Q: What surface of the target does the binder cover?

A: The target is a prevent-host-death family protein from Micrococcales, possibly just one domain of it. The binder, a nanobody, covers a mostly helical surface toward its C-terminal end, where nonpolar side chains lie among acidic ones. All structures and binding effects here are computed, not measured.

Q: Here is the target sequence: MLPAPASPRRDRAQSVQSSELSRNPSRVFAAAERSPVDVTRRDGEDLVLMSKREADARDALLGIAVELIAVATDDRGTLAERMADRFPWMLALGAADRETCARELLDSARASSATRQPHLAVATLTAWRETASALAAGLEGGIVDWFDEPTAVGRP

And here is the starting nanobody: QVKLEESGGGLVQAGGSLRLSCAASGRTDSLYMMGWFRQTPGKERELVAAIAWDGDKTHYADSVKGRFTISRDNAKSTVYLQMNSLKPEDTAVYYCAARSKEVRYFYWGPGTQVTVSS

Here is the predicted structure of the unmutated complex.
Amino acid sequence: MLPAPASPRRDRAQSVQSSELSRNPSRVFAAAERSPVDVTRRDGEDLVLMSKREADARDALLGIAVELIAVATDDRGTLAERMADRFPWMLALGAADRETCARELLDSARASSATRQPHLAVATLTAWRETASALAAGLEGGIVDWFDEPTAVGRP
Amino acid sequence: QVKLEESGGGLVQAGGSLRLSCAASGRTDSLYMMGWFRQTPGKERELVAAIAWDGDKTHYADSVKGRFTISRDNAKSTVYLQMNSLKPEDTAVYYCAARSKEVRYFYWGPGTQVTVSS
């Protein structure tokens, strides 16, 4: 026999009253570092306390989603070309890497949306952006060709 | 997966030398290049030196040419950065990076601090 249902829960975050934040700040901060904490107030709108890392990840996912809408409403060129218009750092990647990056960004954004875990898409974006930055930083002497698979080069 | 681990950082006086090592472990058989990048707080990461498995080609940033030497151990997936004639502007966190043919983005190590005092 299953236990009787508890009162409906409206969220997946821990909830505390604002008086608990005053009384036990270290405990509330530790909880907020693990996941967002709802802060209820007697005479005001509920607030959310979260780590800077979590807030930044949510903002980043929103930014990715906005750019993907722009990509989806544009029917010119390939996916990689449309993605590079929105994520210009992709231009530092070689053609094969741009194709892979575009696909992985789209898939990870879909996964983040379906699971409500922004860190999935953010990790993918970060890995590719850092790769593009590294390739751009290595521009001297044709080092970019070293980072990509060899390509046949025609002679004049 | 590939795991990178740097060692050899520390504090050194200007004009001195340090040797950084980066050991790659895990699925290293498809690695085709490794290199060193450095970063100071608030600045962009910059390439220091790189070595490609194809012909052991090397590349150096202009700021370190003639002072730094990158090399690798063929028997191990390990690269070294010999840093001579160090200057205070070489102070940074040095990151090892690697690329494999299987995973197109870079693998990175946790970084090692190099501090060059006047």
């Amino acid at each position: 026999m299953l236990p009787a249902p508890a009162s409906p829960r409206r969220d997946r975050a821990q909830s505390v009253q604002s008086s608990e934040l005053s009384r036990n700040p270290s405990r509330v901060f530790a909880a907020a570092e693990r996941s967002p904490v709802d802060v209820t107030r007697r005479d005001g709108e509920d607030l959310v306390l979260m780590s800077k890392r979590e807030a930044d990840a949510r903002d980043a996912l929103l930014g990715i989603a906005v750019e993907l809408i722009a990509v989806a409403t544009d029917d010119r060129g390939t996916l990689a070309e449309r993605m590079a218009d929105r994520f210009p750092w992709m231009l530092a990647l070689g053609a094969a890497d741009r194709e892979t990056c575009a696909r992985e960004l789209l898939d990870s954004a879909r996964a983040s949306s379906a699971t409500r875990q922004p860190h999935l898409a953010v990790a993918t974006l970060t890995a590719w952006r850092e790769t593009a930055s590294a390739l751009a930083a290595g521009l001297e002497g044709g080092i970019v060709d070293w980072f990509d698979e060899p390509t046949a080069v025609g002679r004049p | 997966q590939v795991k990178l681990e740097e060692s050899g950082g520390g504090l050194v006086q200007a004009g001195g030398s340090l040797r950084l090592s980066c050991a790659a472990s895990g699925r290293t058989d498809s690695l085709y290049m490794m290199g060193w990048f450095r970063q100071t707080p608030g600045k962009e990461r910059e390439l220091v030196a790189a070595i490609a498995w194809d012909g052991d080609k090397t590349h150096y940033a202009d700021s370190v040419k003639g002072r730094f030497t990158i090399s690798r151990d063929n028997a191990k997936s390990t690269v070294y950065l010999q840093m001579n004639s160090l200057k205070p502007e070489d102070t940074a966190v040095y990151y090892c990076a690697a690329r494999s043919k299987e995973v197109r983005y870079f693998y990175w190590g946790p970084g090692t601090q190099v501090t060059v005092s006047s």

Residues are numbered sequentially along each chain, with no antibody scheme. Do Tyr32Phe, Lys101Asn and Arg104Ser together strengthen the nanobody's predicted binding?

A: No, predicted binding gets much weaker. In the starting binder, Arg104 in CDR3 forms salt bridges with target Asp97 and Glu149 and lies against Trp128. Binder Tyr32, in CDR1, hydrogen-bonds to the backbone of target Phe147, while binder Lys101 only grazes the target. The mutations remove a hydroxyl and two positive charges, plausibly a poor trade beside acidic residues, but the variant cannot be placed reliably.

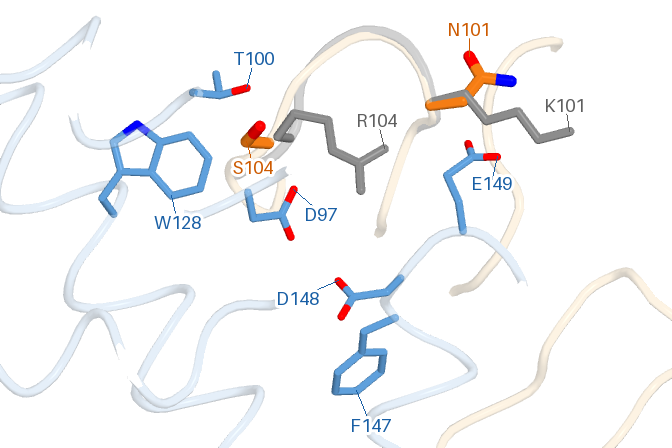
Arg104Ser and Lys101Asn, overlaid on the earlier pose near target Asp97, Trp128 and Glu149, with old side chains gray, new ones orange and target residues blue. Each close-up shows one of several predicted models, with close polar atoms joined by dashes; some don't hold up in repeat predictions, and the text doesn't count them.

Q: What would you expect from Tyr32Phe, Arg104Tyr and Tyr105Leu?

A: Expect much weaker binding. Binder Tyr105 in CDR3 rests on target Ala127, Trp128 and Thr131. Leucine lacks its broad ring, and tyrosine at 104 cannot form arginine's salt bridges. Either could matter, though no dependable structure emerges to tell them apart.

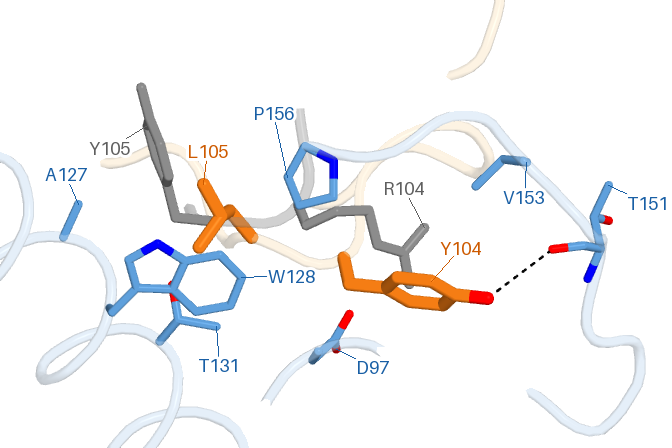
Arg104Tyr and Tyr105Leu, with target Asp97, Ala127, Trp128 and Thr131.

Q: Relative to the starting design, would Tyr32Phe with His59Phe be expected to raise or lower binding?

A: Neither; it is predicted to stay about the same. Binder Phe32 loses the hydrogen bond but still rests on target Phe147. In CDR2, Phe59 keeps histidine's contacts with target Ile143 and Trp146 and adds Gly141. Both rings seem tolerated, but neither mutation is kept.

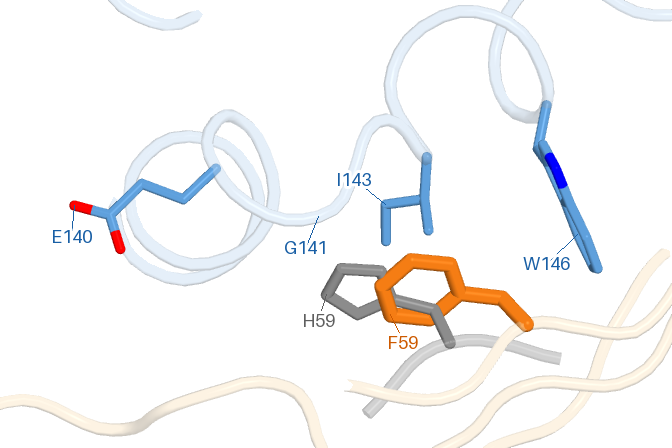
His59Phe, with target Gly141, Ile143 and Trp146.

Q: Suppose His59Arg, Arg104Tyr and Tyr105Phe are introduced. What happens?

A: Binding is predicted to weaken sharply. A charge arrives where binder His59 meets nonpolar target Ile143 and Trp146, while another disappears from beside target Asp97. That looks mismatched at both sites, although the new contacts are too uncertain to confirm it.

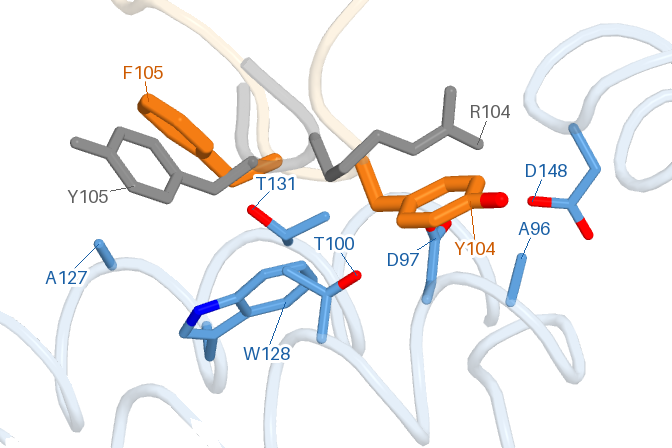
Arg104Tyr and Tyr105Phe, overlaid on the earlier pose near target Asp97, Ala127 and Trp128.

Q: Is predicted binding gained or reduced with Arg99Asn alone?

A: Greatly reduced, in the prediction. Binder Arg99 in CDR3 forms salt bridges with target Asp97 and Asp148 and hydrogen-bonds to the Phe147 backbone. With asparagine, no convincing complex appears. This shorter, neutral side chain presumably lacks the reach and charge to join those parts of the target.

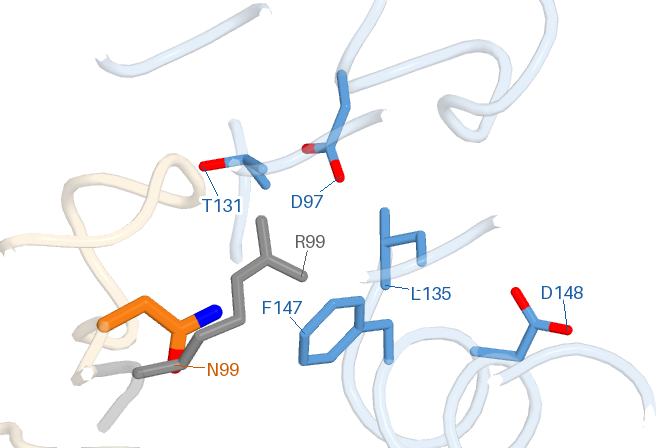
Arg99Asn, with target Asp97, Phe147 and Asp148.

Q: Is a design with Ala50Ile, Ala52Gln and Lys101Arg worth synthesizing if I want one predicted to give tighter binding?

A: Yes, likely worth it: predicted binding improves. In CDR2, Ala50 hardly reaches the target, whereas isoleucine fits against target Ile143, Trp146 and Phe147. Binder Gln52 keeps alanine's contact with target Trp146 and adds a hydrogen bond to its backbone. Binder Arg101 settles against target Glu149, which lysine only brushes. Larger side chains seem to fill spare room, though none can take sole credit. All three are carried forward.

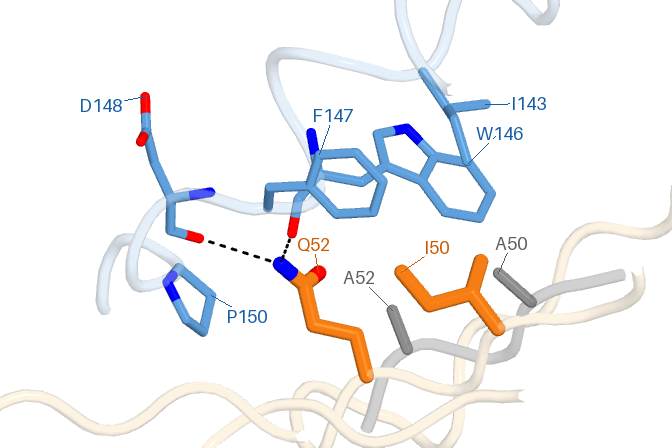
Ala50Ile and Ala52Gln, with target Ile143, Trp146 and Phe147.

Q: Does adding Val103Thr strengthen the modelled binding?

A: Yes, predicted binding is stronger, and the mutation is kept. Valine at this CDR3 position has no lasting target contact, and threonine only skims target Trp128, so direct contact explains little. Elsewhere, binder Phe37 gains target Ala137 and binder His59 bonds to the backbone of target Gly141, while binder Arg99 loses its bridge to target Asp148. The more polar side chain may act through the loop's shape.

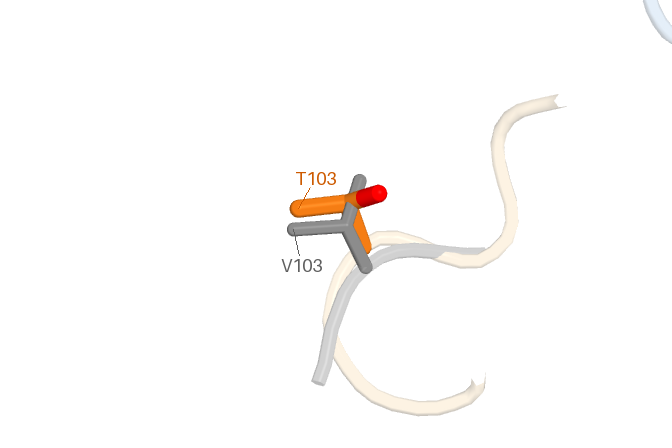
Val103Thr, with no target residue near enough to be drawn.

Q: What would you expect if Asp54His, Arg101Tyr and Arg104Tyr are applied?

A: Expect far weaker binding. In the best design so far, binder Asp54 in CDR2 touches target Pro150, and binder Arg101 lies against target Glu149, near the like-charged Arg155. Tyrosine at 101 might ease that repulsion, but tyrosine at 104 forfeits the salt bridge to target Asp97. The variant's placement is too uncertain to assign blame.

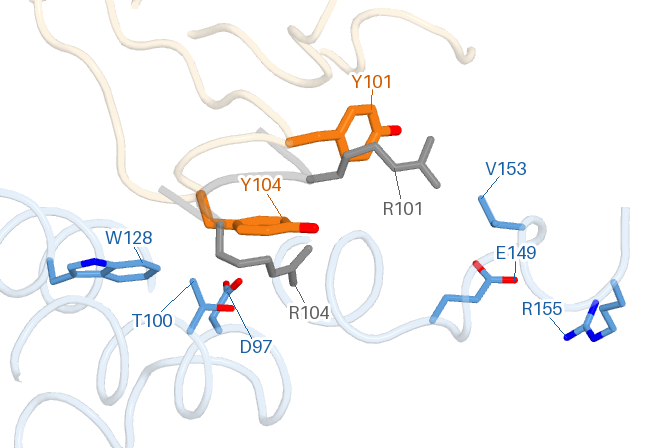
Arg104Tyr and Arg101Tyr, with target Asp97, Trp128, Glu149 and Arg155.

Q: Relative to the best design so far, would Trp53Met be expected to raise or lower binding?

A: It is predicted to lower it by a lot. Neither side chain at this CDR2 position touches the target consistently. Other contacts change in both directions, with binder Leu47 leaving target Ile143 and binder Tyr105 gaining target Thr131. Tryptophan may influence how the loop sits, but the contacts do not explain so large a drop.

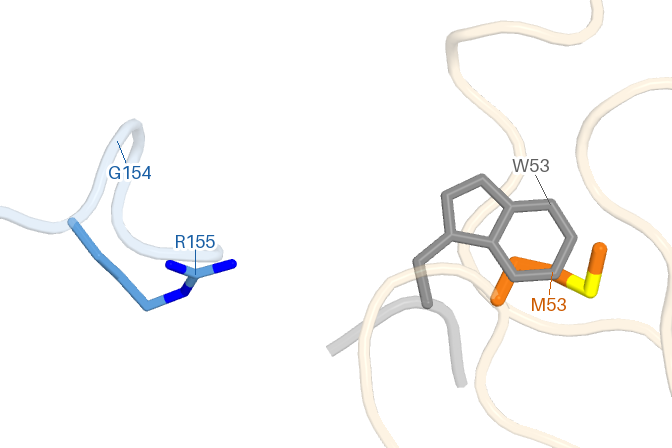
Trp53Met, with target Gly154 and Arg155.

Q: Suppose Trp53Met is introduced together with Ser100Asp. What happens then?

A: Binding is expected to improve, and both mutations are carried forward. Neither binder position has steady target contact before or after, but the nanobody shifts. Its Tyr32 now hydrogen-bonds to target Asp148, its Phe37 meets target Leu139, and its Leu47 pairs backbone to backbone with target Ala137. Since Trp53Met alone fares badly, Ser100Asp in CDR3 makes the difference in this setting, perhaps by reshaping the loops. Whether it would help alone is unknown.

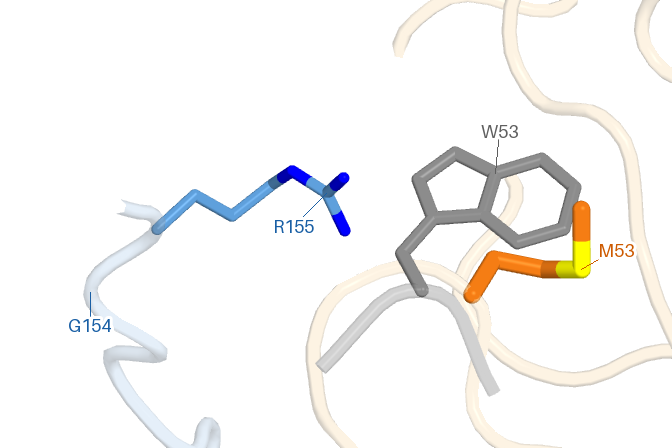
Trp53Met in the paired design, with target Gly154 and Arg155.

Q: Is computed binding gained or reduced with Thr103Lys and Arg104Ile?

A: Sharply reduced, as modelled. Binder Arg104 now bridges target Asp97 and Asp148, which isoleucine cannot do, and binder Thr103 scarcely meets the target. No trustworthy arrangement is found for the variant, which suggests that a positive charge one position along is no substitute.

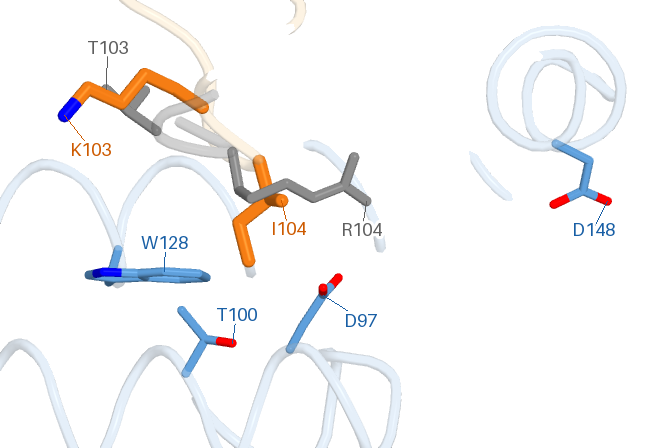
Arg104Ile and Thr103Lys, with target Asp97, Trp128 and Asp148.

Q: If I want a design predicted to give tighter binding, is Tyr32Asn with Gly55Ile worth making?

A: No, it is predicted to bind worse. Binder Tyr32 lies against target Asp148 and hydrogen-bonds to it, whereas the shorter asparagine holds no contact. In CDR2, Gly55 brushes target Thr151 and Val153, and isoleucine finds no hold despite its bulk. The binder also shifts, losing contacts from its framework residues Phe37 and Leu47.

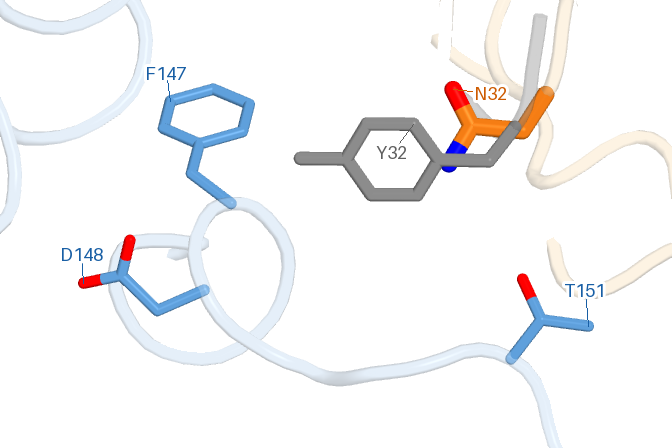
Tyr32Asn, with target Phe147, Asp148 and Thr151.

Q: Are Arg104His and Tyr105Gln predicted to strengthen binding?

A: No, computed binding gets much weaker. Binder His104 hydrogen-bonds to target Asp97, but arginine's salt bridges are gone. Binder Gln105 still touches target Trp128, yet loses tyrosine's contact with target Ala127 and its hydrogen bond to target Glu104. The binder moves as well. Polarity alone apparently cannot replace the charge and the ring.

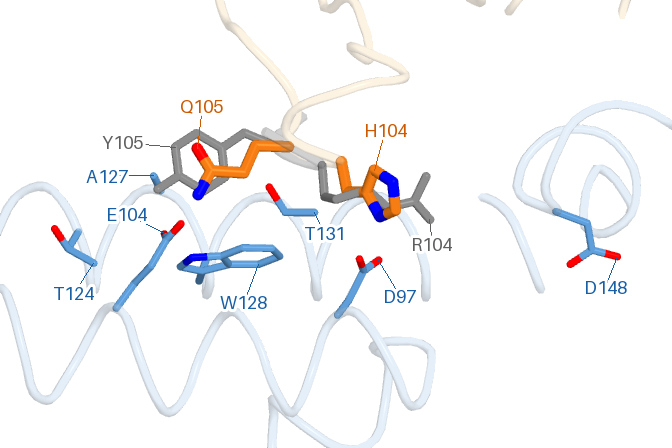
Tyr105Gln and Arg104His, with target Asp97, Glu104, Ala127 and Trp128.

Q: What would you expect from Ile51Trp?

A: Expect roughly unchanged binding. Binder Ile51 in CDR2 only grazes target Phe147, and tryptophan makes no lasting contact. The binder shifts, gaining contacts with target Ile143 and Trp146 while losing some with Ala137, Leu139 and Phe147. These exchanges may cancel, and isoleucine stays.

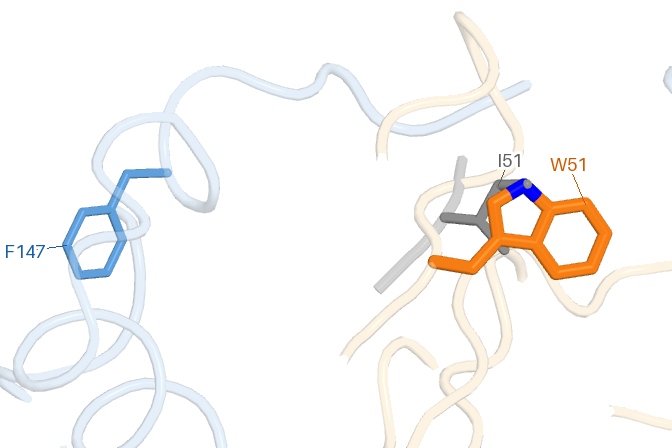
Ile51Trp, with target Phe147.

Q: Against the best design so far, would Arg104Phe with Tyr105Leu be expected to raise or lower binding?

A: The pair is predicted to lower it greatly. Binder Phe104 sits against target Asp97 with no charge to offer it. Binder Leu105 still covers target Ala127 and Trp128 but cannot hydrogen-bond to target Glu104. Packing partly survives in a shifted complex, so the missing polar interactions are a plausible cause.

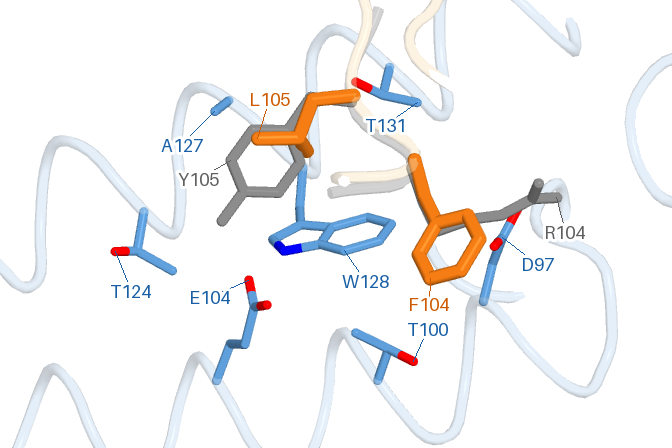
Tyr105Leu and Arg104Phe, with target Asp97, Glu104, Ala127 and Trp128.

Q: Suppose Tyr105Leu is paired with Arg104Gly instead. What happens?

A: Binding is expected to weaken relative to the best design so far, though less severely than with phenylalanine. Binder Leu105 again covers target Ala127 and Trp128, while glycine loses the salt bridges and only skims the surface. As the two variants differ only at binder position 104, a nonpolar ring beside target Asp97 may cost more than a gap, or glycine's flexibility may help the loop adjust.

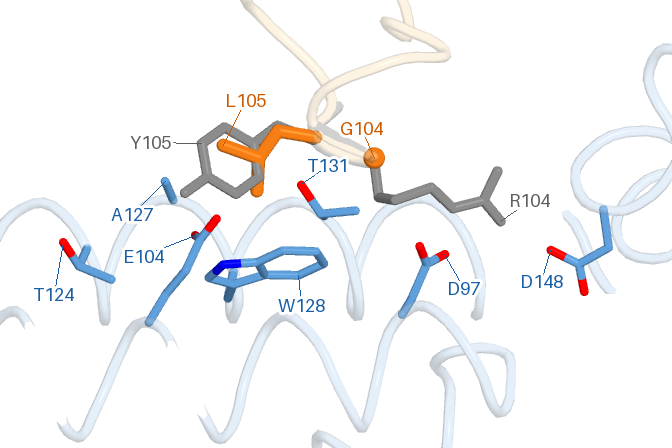
Tyr105Leu and Arg104Gly, with target Asp97, Ala127, Trp128 and Asp148.

Q: Is modelled binding gained or reduced with Tyr32Val, Lys57Gly and Arg99Lys?

A: Much reduced, by prediction. Binder Lys57 in CDR2 lies along target Trp146 and Phe147 and hydrogen-bonds to the backbones of Trp146 and Glu149; glycine gives up nearly all of this. Binder Val32 touches target Phe147 but loses the bond to Asp148, while binder Lys99 preserves the salt bridge to target Asp97. The losses at 57 and 32 are reasonable suspects, but neither is isolated.

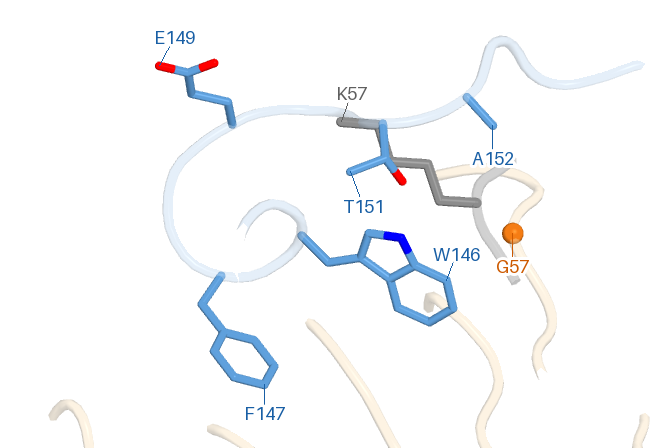
Lys57Gly, with target Trp146, Phe147 and Glu149.

Q: Which design is best overall?

A: The one carrying Ala50Ile, Ala52Gln, Trp53Met, Ser100Asp, Lys101Arg and Val103Thr. It is predicted to bind far better than the start, and its interface is modelled with confidence.

Its sequence is: QVKLEESGGGLVQAGGSLRLSCAASGRTDSLYMMGWFRQTPGKERELVAIIQMDGDKTHYADSVKGRFTISRDNAKSTVYLQMNSLKPEDTAVYYCAARDRETRYFYWGPGTQVTVSS

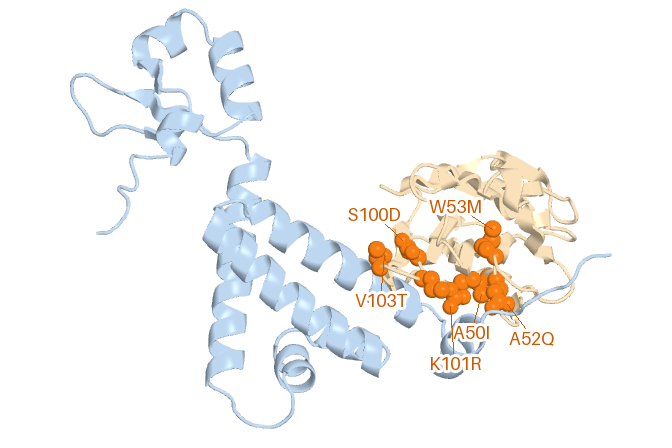
The whole final complex, with the target pale blue, the binder pale orange and side chains that differ from the start as orange spheres.

Q: What does this target want from a binder?

A: The predictions favor long, positive side chains at binder positions 99 and 104, facing the acidic patch of target Asp97 and Asp148. Arg99 has the support of a single mutation. Every design that replaces Arg104 fares worse, though each also carries other changes. Beside it, tyrosine at 105 offers a ring for target Ala127 and Trp128 and a hydroxyl for target Glu104.

Around target Trp146 and Phe147, they favor nonpolar bulk plus side chains that reach the exposed backbone, as binder Ile50, Gln52 and Lys57 provide, with an aromatic residue at 32. Binder Phe37, Leu47, Phe106 and Trp108 cover the target from Glu130 to Leu139, although no mutation probes them. Positions with little or no contact, such as binder 53, 100 and 103, also matter, and are best judged in combination.

The predictions argue against removing the positive charges that face target Asp97, putting nonpolar bulk in their place, or shortening the side chains that reach the target from Trp146 to Glu149.